# Design review: a minibinder for a DUF4248 domain-containing protein

The target is a DUF4248 domain-containing protein from Bacteroidaceae, and the sequence used here may represent a single domain of it.

Target sequence: MKENEHGDGEFRLRIYGKSELACLYFPDRSPETARRNLYRWMYRCPSIREGLAALGHDKHRKFFLKPEVEVIVRGLGEP

Starting minibinder, 75 residues: QNLNIPVDPEFLAVMKPIAEEAWAFGISEEEAARRFRAGYRKFTGLTMTEDDLDDIFMYPEEYFAELEAKLKAQA

Predicted starting complex, target first:
Amino acid sequence: MKENEHGDGEFRLRIYGKSELACLYFPDRSPETARRNLYRWMYRCPSIREGLAALGHDKHRKFFLKPEVEVIVRGLGEP
Amino acid sequence: QNLNIPVDPEFLAVMKPIAEEAWAFGISEEEAARRFRAGYRKFTGLTMTEDDLDDIFMYPEEYFAELEAKLKAQA
């Protein structure tokens, strides 16, 4: 069995659209479904909720800023 | 955009258990979204916006706290 290849989905820490990041975690879903599923997973992780609150996360913004992406990835792992 | 929450204890009784089951991972996100939309439509005749649905999924406690506060204001 061949080892998993990198380079087709190398994750970079940067600003992401909320749907954009969600589709990296859930690539087989529509952007809306992926986003809502990502939210459900984020809600269940206290370190993410606390980290986003400390950063002043704006729930109405369509993007996660780079520090917010770092918090999410630390809690959930890389997509 | 429709931010109207039906100020109705029966609406709360329908919606809150859906959220509890979704966050217990007892139903899928897709099923939870279908049930949330159906409940909202039953009490308002309207379709939940994507923003309203996102608010439930990310901040469910705040959503239901707002509804409970509105019910008290009507009392």

The site is largely helical and rich in basic and aromatic side chains. The target's helices present R35, R36, R40 and R44 alongside Y39, W41 and Y43, while its loops add R29, H57, K59, K62 and F64.

All structures and outcomes below are computed predictions, plausible but untested by experiment. Each design is made from, and compared with, the working design: the best so far, initially the starting minibinder.

## 1. R41K+M58D

The binder is altered by R41K+M58D. Its R41, in helix 2, has no lasting target contact, while M58, in helix 3, rests against target Y39 and H57. The predicted grip loosens, and neither mutation is kept.

The complex cannot be modelled reliably, so the new contacts are unknown. Putting a charge against aromatic rings is a plausible cost, but this design does not separate the mutations.

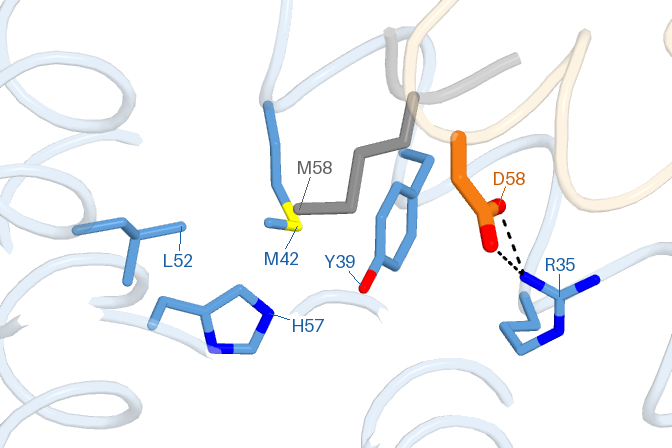
M58D near target R35, Y39, M42, L52 and H57, with the old side chain gray, the new one orange and target residues blue. The close-ups each come from a single predicted structure, whose polar contacts are dashed; the description keeps to bonds found in a majority of the models.

## 2. W23F

Binder W23, in helix 1, lies against target R40 and Y43 and makes a backbone hydrogen bond to R44. Once W23F is introduced, the predicted interaction strengthens, and this becomes the working design.

F23 retains the same packing and hydrogen bond. The smaller ring may fit more comfortably, although the contacts themselves do not explain the gain.

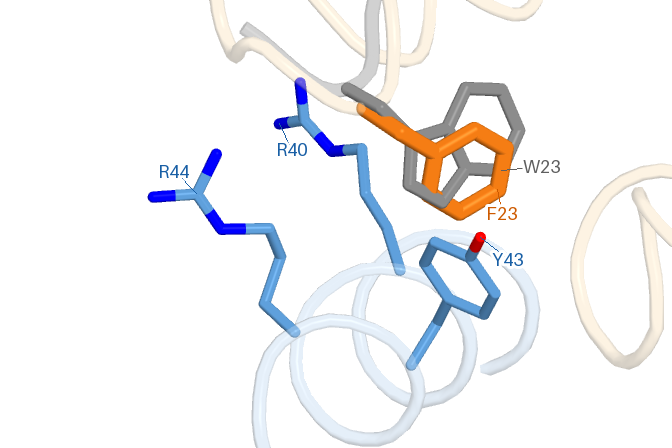
W23F with target R40, Y43 and R44.

## 3. A33V

Binder A33, in helix 2, only grazes target R36. The computed affinity with A33V roughly equals that of the working design, which stays unchanged.

V33 packs against target R36. Elsewhere, binder E30 gains a salt bridge to target R29, and binder R37 no longer sits close to the like charge of R36. These changes look favorable but bring no clear benefit.

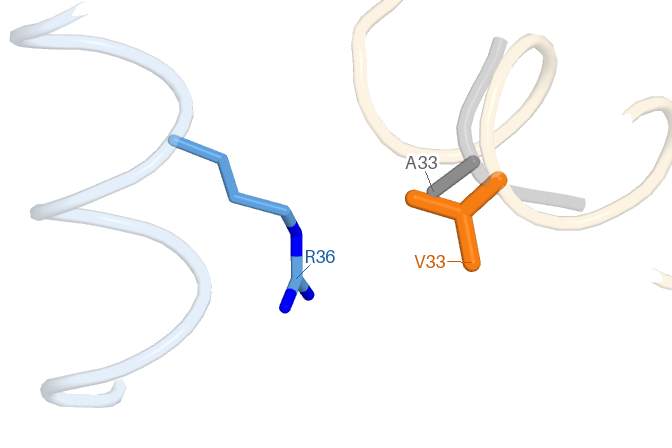
A33V beside target R36.

## 4. M58D

The binder is altered by M58D alone, replacing a methionine that contacts target K18, Y39, H57 and F64 in the working design. Its modelled grip loosens greatly, so M58 stays.

No dependable binding geometry emerges. Methionine's flexible, nonpolar chain probably suits this largely aromatic patch, whereas aspartate is shorter and costly to remove from water. This mutation could also account for the loss in design 1.

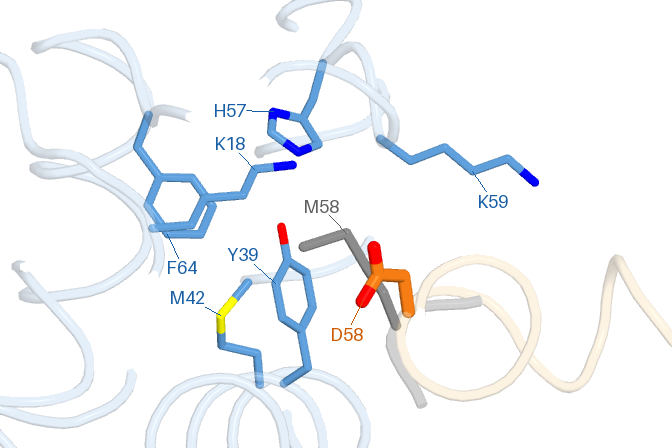
M58D among target K18, Y39, M42, H57, K59 and F64.

## 5. F25D

Binder F25, in the loop after helix 1, nestles against target R40, W41 and R44. Once F25D is introduced, the predicted interaction weakens sharply, and the mutation is dropped.

The binder's placement becomes uncertain. An acid might seem a natural partner for arginines, but their flat ends and aliphatic stems also pack well against rings. Aspartate probably cannot replace that broad contact.

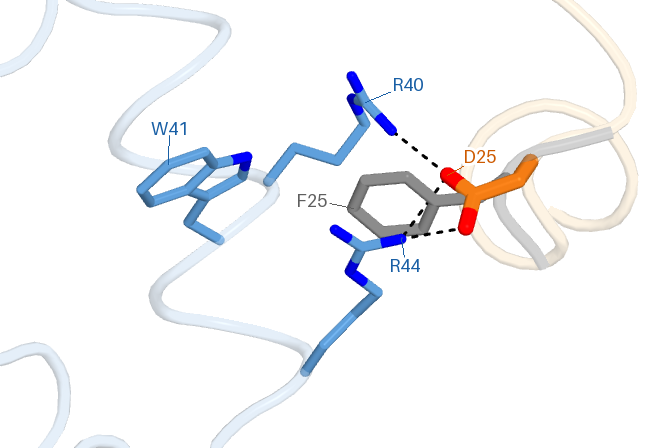
F25D with target R40, W41 and R44.

## 6. A22K+F57R

Binder A22, in helix 1, makes a backbone hydrogen bond to target R40, and F57, in helix 3, packs against target R36 and Y39. The expected affinity with A22K+F57R trails far behind that of the working design. Both mutations are discarded.

There is no trustworthy structure to inspect. Both add positive charge near target arginines, and F57R also removes a ring, so repulsion and lost packing are likely causes. Neither mutation can be singled out.

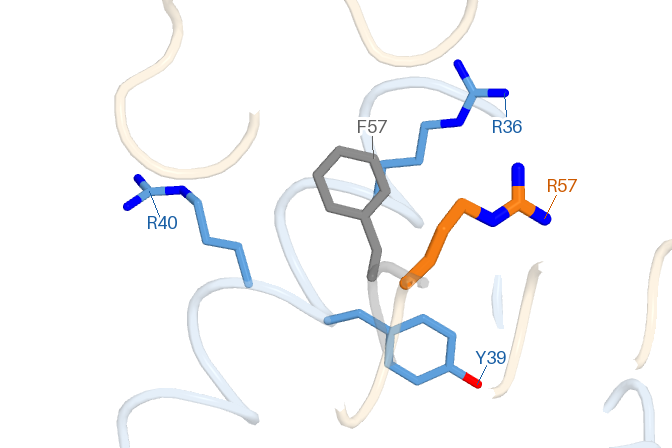
F57R with target R36, Y39 and R40.

## 7. L53D

The binder is altered by L53D, at a helix 3 leucine that leans on target R36. Its predicted hold loosens, and L53 is retained.

D53 forms salt bridges with target R35 and R36 but also approaches the negative charge of target E32. Binder E50 loses its bridge to R36 and binder D54 its packing against R35, although binder E29 gains contact with target R40. The new ion pairs apparently fail to repay the repulsion and the interactions they displace.

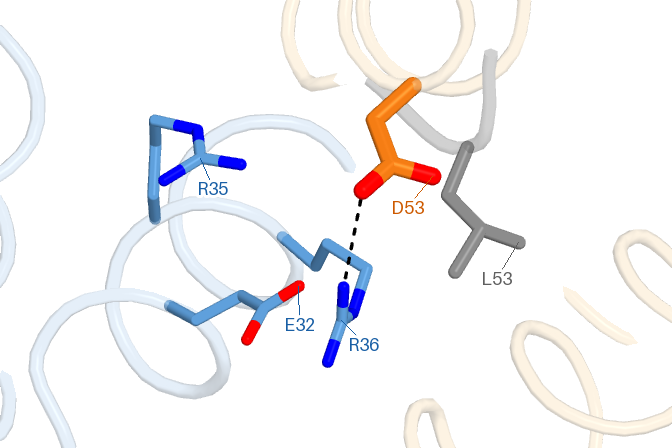
L53D near target E32, R35 and R36.

## 8. R37M

Binder R37, in helix 2, holds a positive charge close to target R36. Once R37M is introduced, the modelled interaction persists essentially unaltered, and the working design keeps R37.

M37 removes the like-charge pairing and makes no stable target contact. The repulsion probably costs little, perhaps because water and nearby acids soften it.

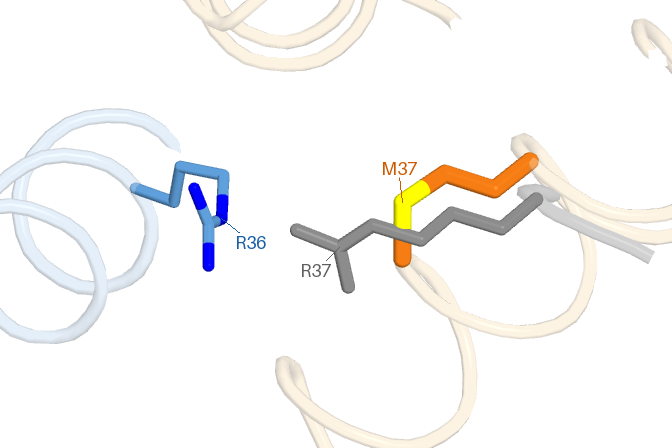
R37M beside target R36.

## 9. S28M

Binder S28, in the loop leading into helix 2, has only marginal contact with target R40. The predicted affinity conferred by S28M falls far below that of the working design, so serine stays.

The variant cannot be placed with confidence, and so light a contact does not explain the loss. Serine often caps the start of a helix, and here it may help position the neighboring binder residues I27 and E29.

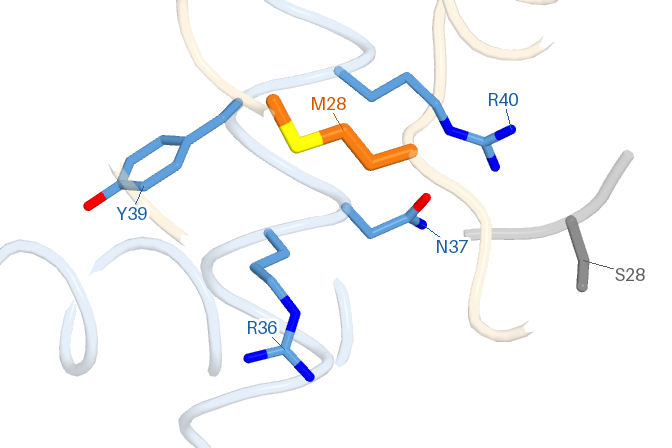
S28M, overlaid on the earlier design's pose, with target R36, N37, Y39 and R40.

## 10. G39A

The binder is altered by G39A, at a helix 2 position with no persistent target contact. Its computed grip tightens, and G39A joins W23F in the working design.

A39 does not engage the target either, so the effect appears indirect. Alanine favors a helix more than glycine does and may steady the binder's fold.

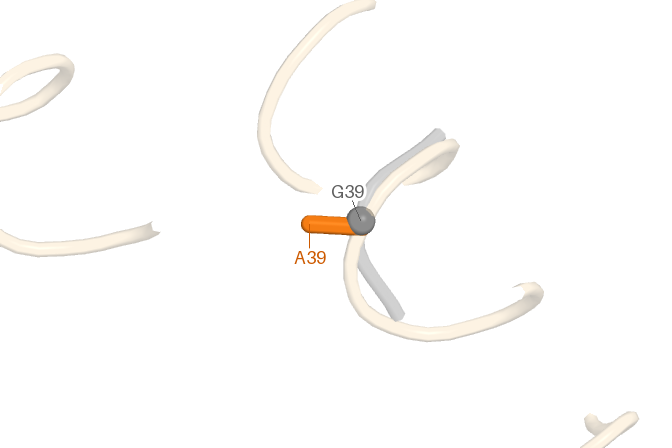
G39A, with no target residue near enough to draw.

## 11. A75Q

A75 is the binder's last residue and makes no sustained contact with the target. Once A75Q is introduced, the predicted interaction strengthens, and the mutation is carried forward.

Q75 also stays clear of the interface. A polar side chain may suit an exposed chain end, but the contacts offer no explanation.

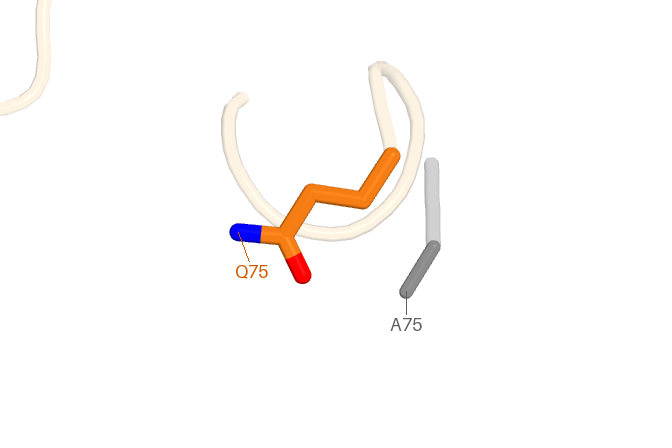
A75Q, with no target residue within drawing range.

## 12. Y59G

Binder Y59, in the loop between helices 3 and 4, hydrogen-bonds to target H57 and lies against H57 and K59. The modelled affinity with Y59G trails that of the working design, and tyrosine is kept.

G59 merely brushes target Y43, while binder M58 picks up contact with target K59. Losing the ring and hydrogen bond is the likely cost, possibly compounded by a more flexible loop.

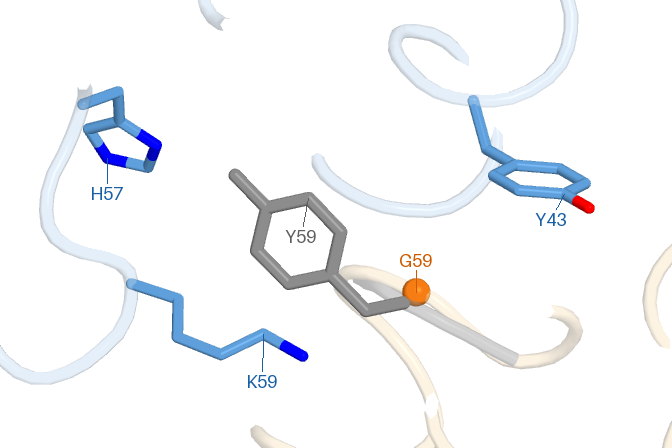
Y59G with target Y43, H57 and K59.

## 13. E29Q+E30S

The binder is altered by E29Q+E30S in helix 2. Its E29 touches target T33, R36 and N37 and forms a salt bridge with R36, while its E30 touches T33. The predicted grip loosens markedly, and both glutamates stay.

Q29 retains only packing against target R36, and S30 has no regular partner. Binder F23 also loses its backbone hydrogen bond to target R44. Removing negative charge opposite a basic surface probably matters, though each mutation's share is unknown.

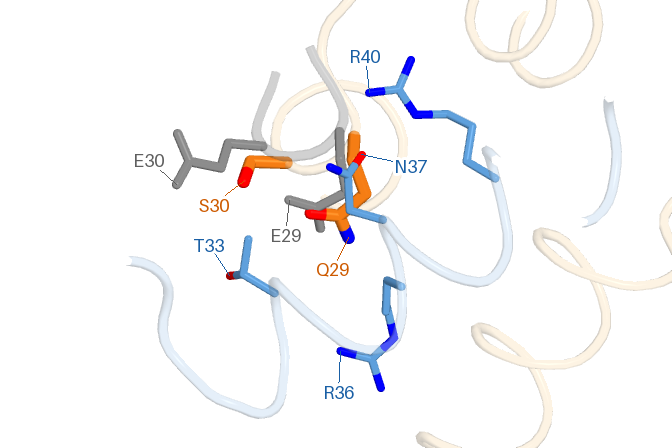
E29Q+E30S with target T33, R36, N37 and R40.

## 14. D51E

Binder D51, in helix 3, forms a salt bridge with target K62 in the starting complex but scarcely reaches it in the working design. Once D51E is introduced, the computed interaction weakens, so D51 remains.

E51 has the same charge and similarly faint contact with target K62, leaving the loss unexplained. The extra reach brings no firmer pairing.

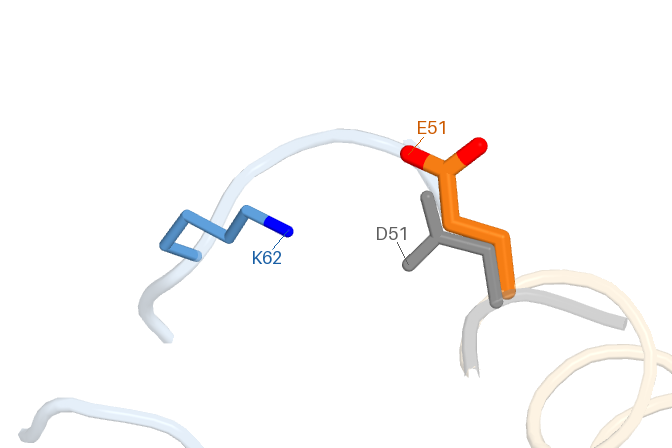
D51E beside target K62.

## 15. R37W+L53E

Binder R37 sits near the like charge of target R36, and binder L53 packs against that same arginine. The affinity predicted for R37W+L53E trails the working design's by a wide margin, and neither mutation is adopted.

W37 finds no lasting partner. E53 forms a salt bridge with target R36 as binder E50 loses its own. New packing by binder E29, A33 and E50, against target R40, R36 and R35 respectively, does not compensate. As in design 7, an acid at position 53 seems to compete with E50, although the bulky tryptophan may also contribute.

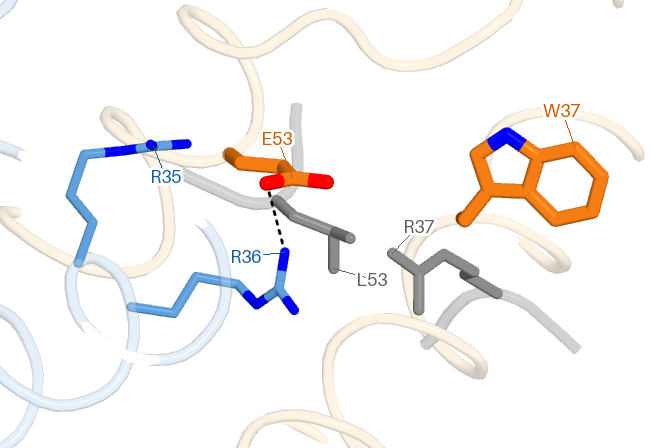
R37W+L53E with target R35 and R36.

## 16. F25D+E30Y

The binder is altered by F25D+E30Y, replacing the ring that meets target R40, W41 and R44 and the glutamate that touches target T33. Its expected grip loosens severely, and the working design stands.

D25 forms salt bridges with target R40 and R44, while Y30 makes no consistent contact. The backbone hydrogen bonds from binder F23 to target R44 and from binder I27 to target R40 disappear. Given design 5, F25D may be enough to explain this: charge pairing seems a poor substitute for a ring that seats the loop.

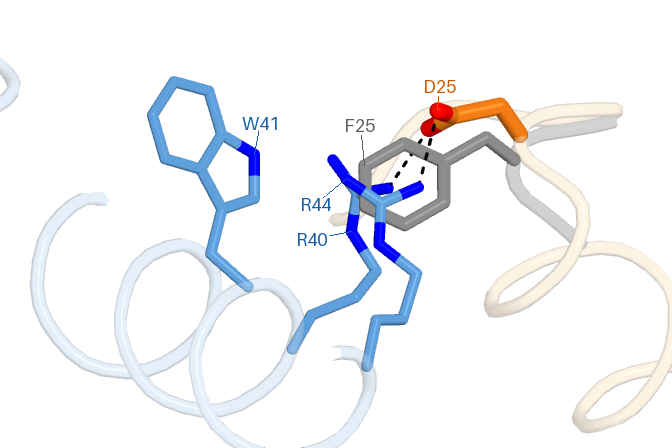
F25D near target R40, W41 and R44.

## 17. F25P

This design puts proline in place of the binder's F25 ring, which rests on target R40, W41 and R44. Once F25P is introduced, the predicted interaction weakens greatly, and F25 is retained.

No reliable bound arrangement is found. Proline is uncharged, but it is small and constrains the backbone. Both replacements tried here remove the aromatic surface, making that the likeliest shared cause.

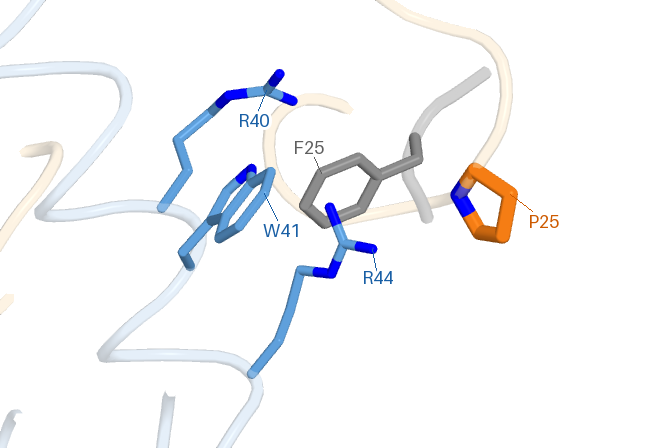
F25P with target R40, W41 and R44.

## 18. D8S+A33V

In the working design, neither binder D8, in the loop before helix 1, nor A33, in helix 2, touches the target consistently. The computed affinity conferred by D8S+A33V exceeds that of the working design, and both mutations are kept.

S8 remains off the interface, V33 packs against target R36, and binder E30 gains a salt bridge to target R29. These contacts also appear in design 3 without clear benefit, so the gain could reflect D8S, the combination, or a background that now includes G39A+A75Q.

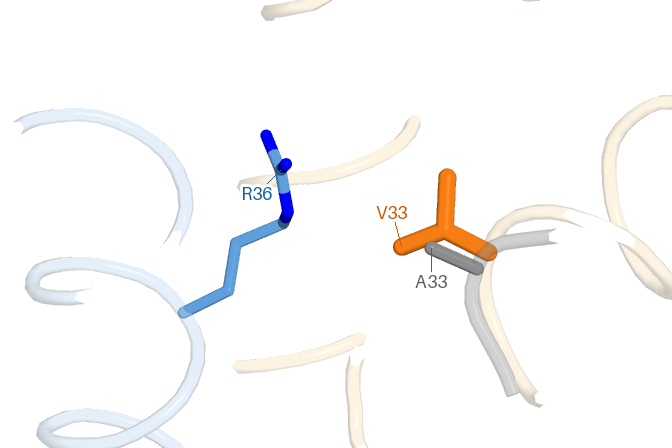
A33V next to target R36.

## The best design and what the target favors

Design 18 is the best overall. It carries D8S+W23F+A33V+G39A+A75Q, has a confidently modelled interface and is predicted to bind far better than the starting minibinder.

Final sequence: QNLNIPVSPEFLAVMKPIAEEAFAFGISEEEAVRRFRAAYRKFTGLTMTEDDLDDIFMYPEEYFAELEAKLKAQQ

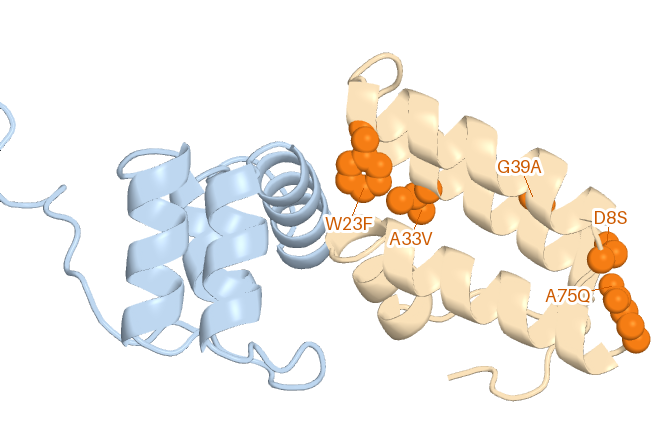
The whole final complex, with the target pale blue, the binder pale orange and side chains that differ from the start as orange spheres.

The predictions favor aromatic and nonpolar packing against this basic site. On the binder, that means phenylalanine at 25 against target R40, W41 and R44, phenylalanine over tryptophan at 23, and leucine at 53 against target R36. They also favor methionine at 58 against target Y39, H57 and F64, and tyrosine at 59 beside target H57 and K59. Binder F57 belongs to the same surface, though it is never changed alone.

Acids complement this packing in the model: binder E29 and E50 pair with target R36, and binder E30, D54 and E62 with target R29, R35 and K59 respectively. Their individual contributions are untested. The backbone hydrogen bonds from binder positions 22, 23 and 27 to target R40 and R44 appear worth preserving, as do binder S28 and D51. Away from the interface, the predictions favor alanine at binder position 39 and glutamine at 75.

They disfavor proline at binder position 25, glycine at 59, and the pairs that add positive charge at 22 and 57 or remove negative charge at 29 and 30. Most consistently, they disfavor trading the packing residues at 25, 53 or 58 for acids, even where a new salt bridge can form.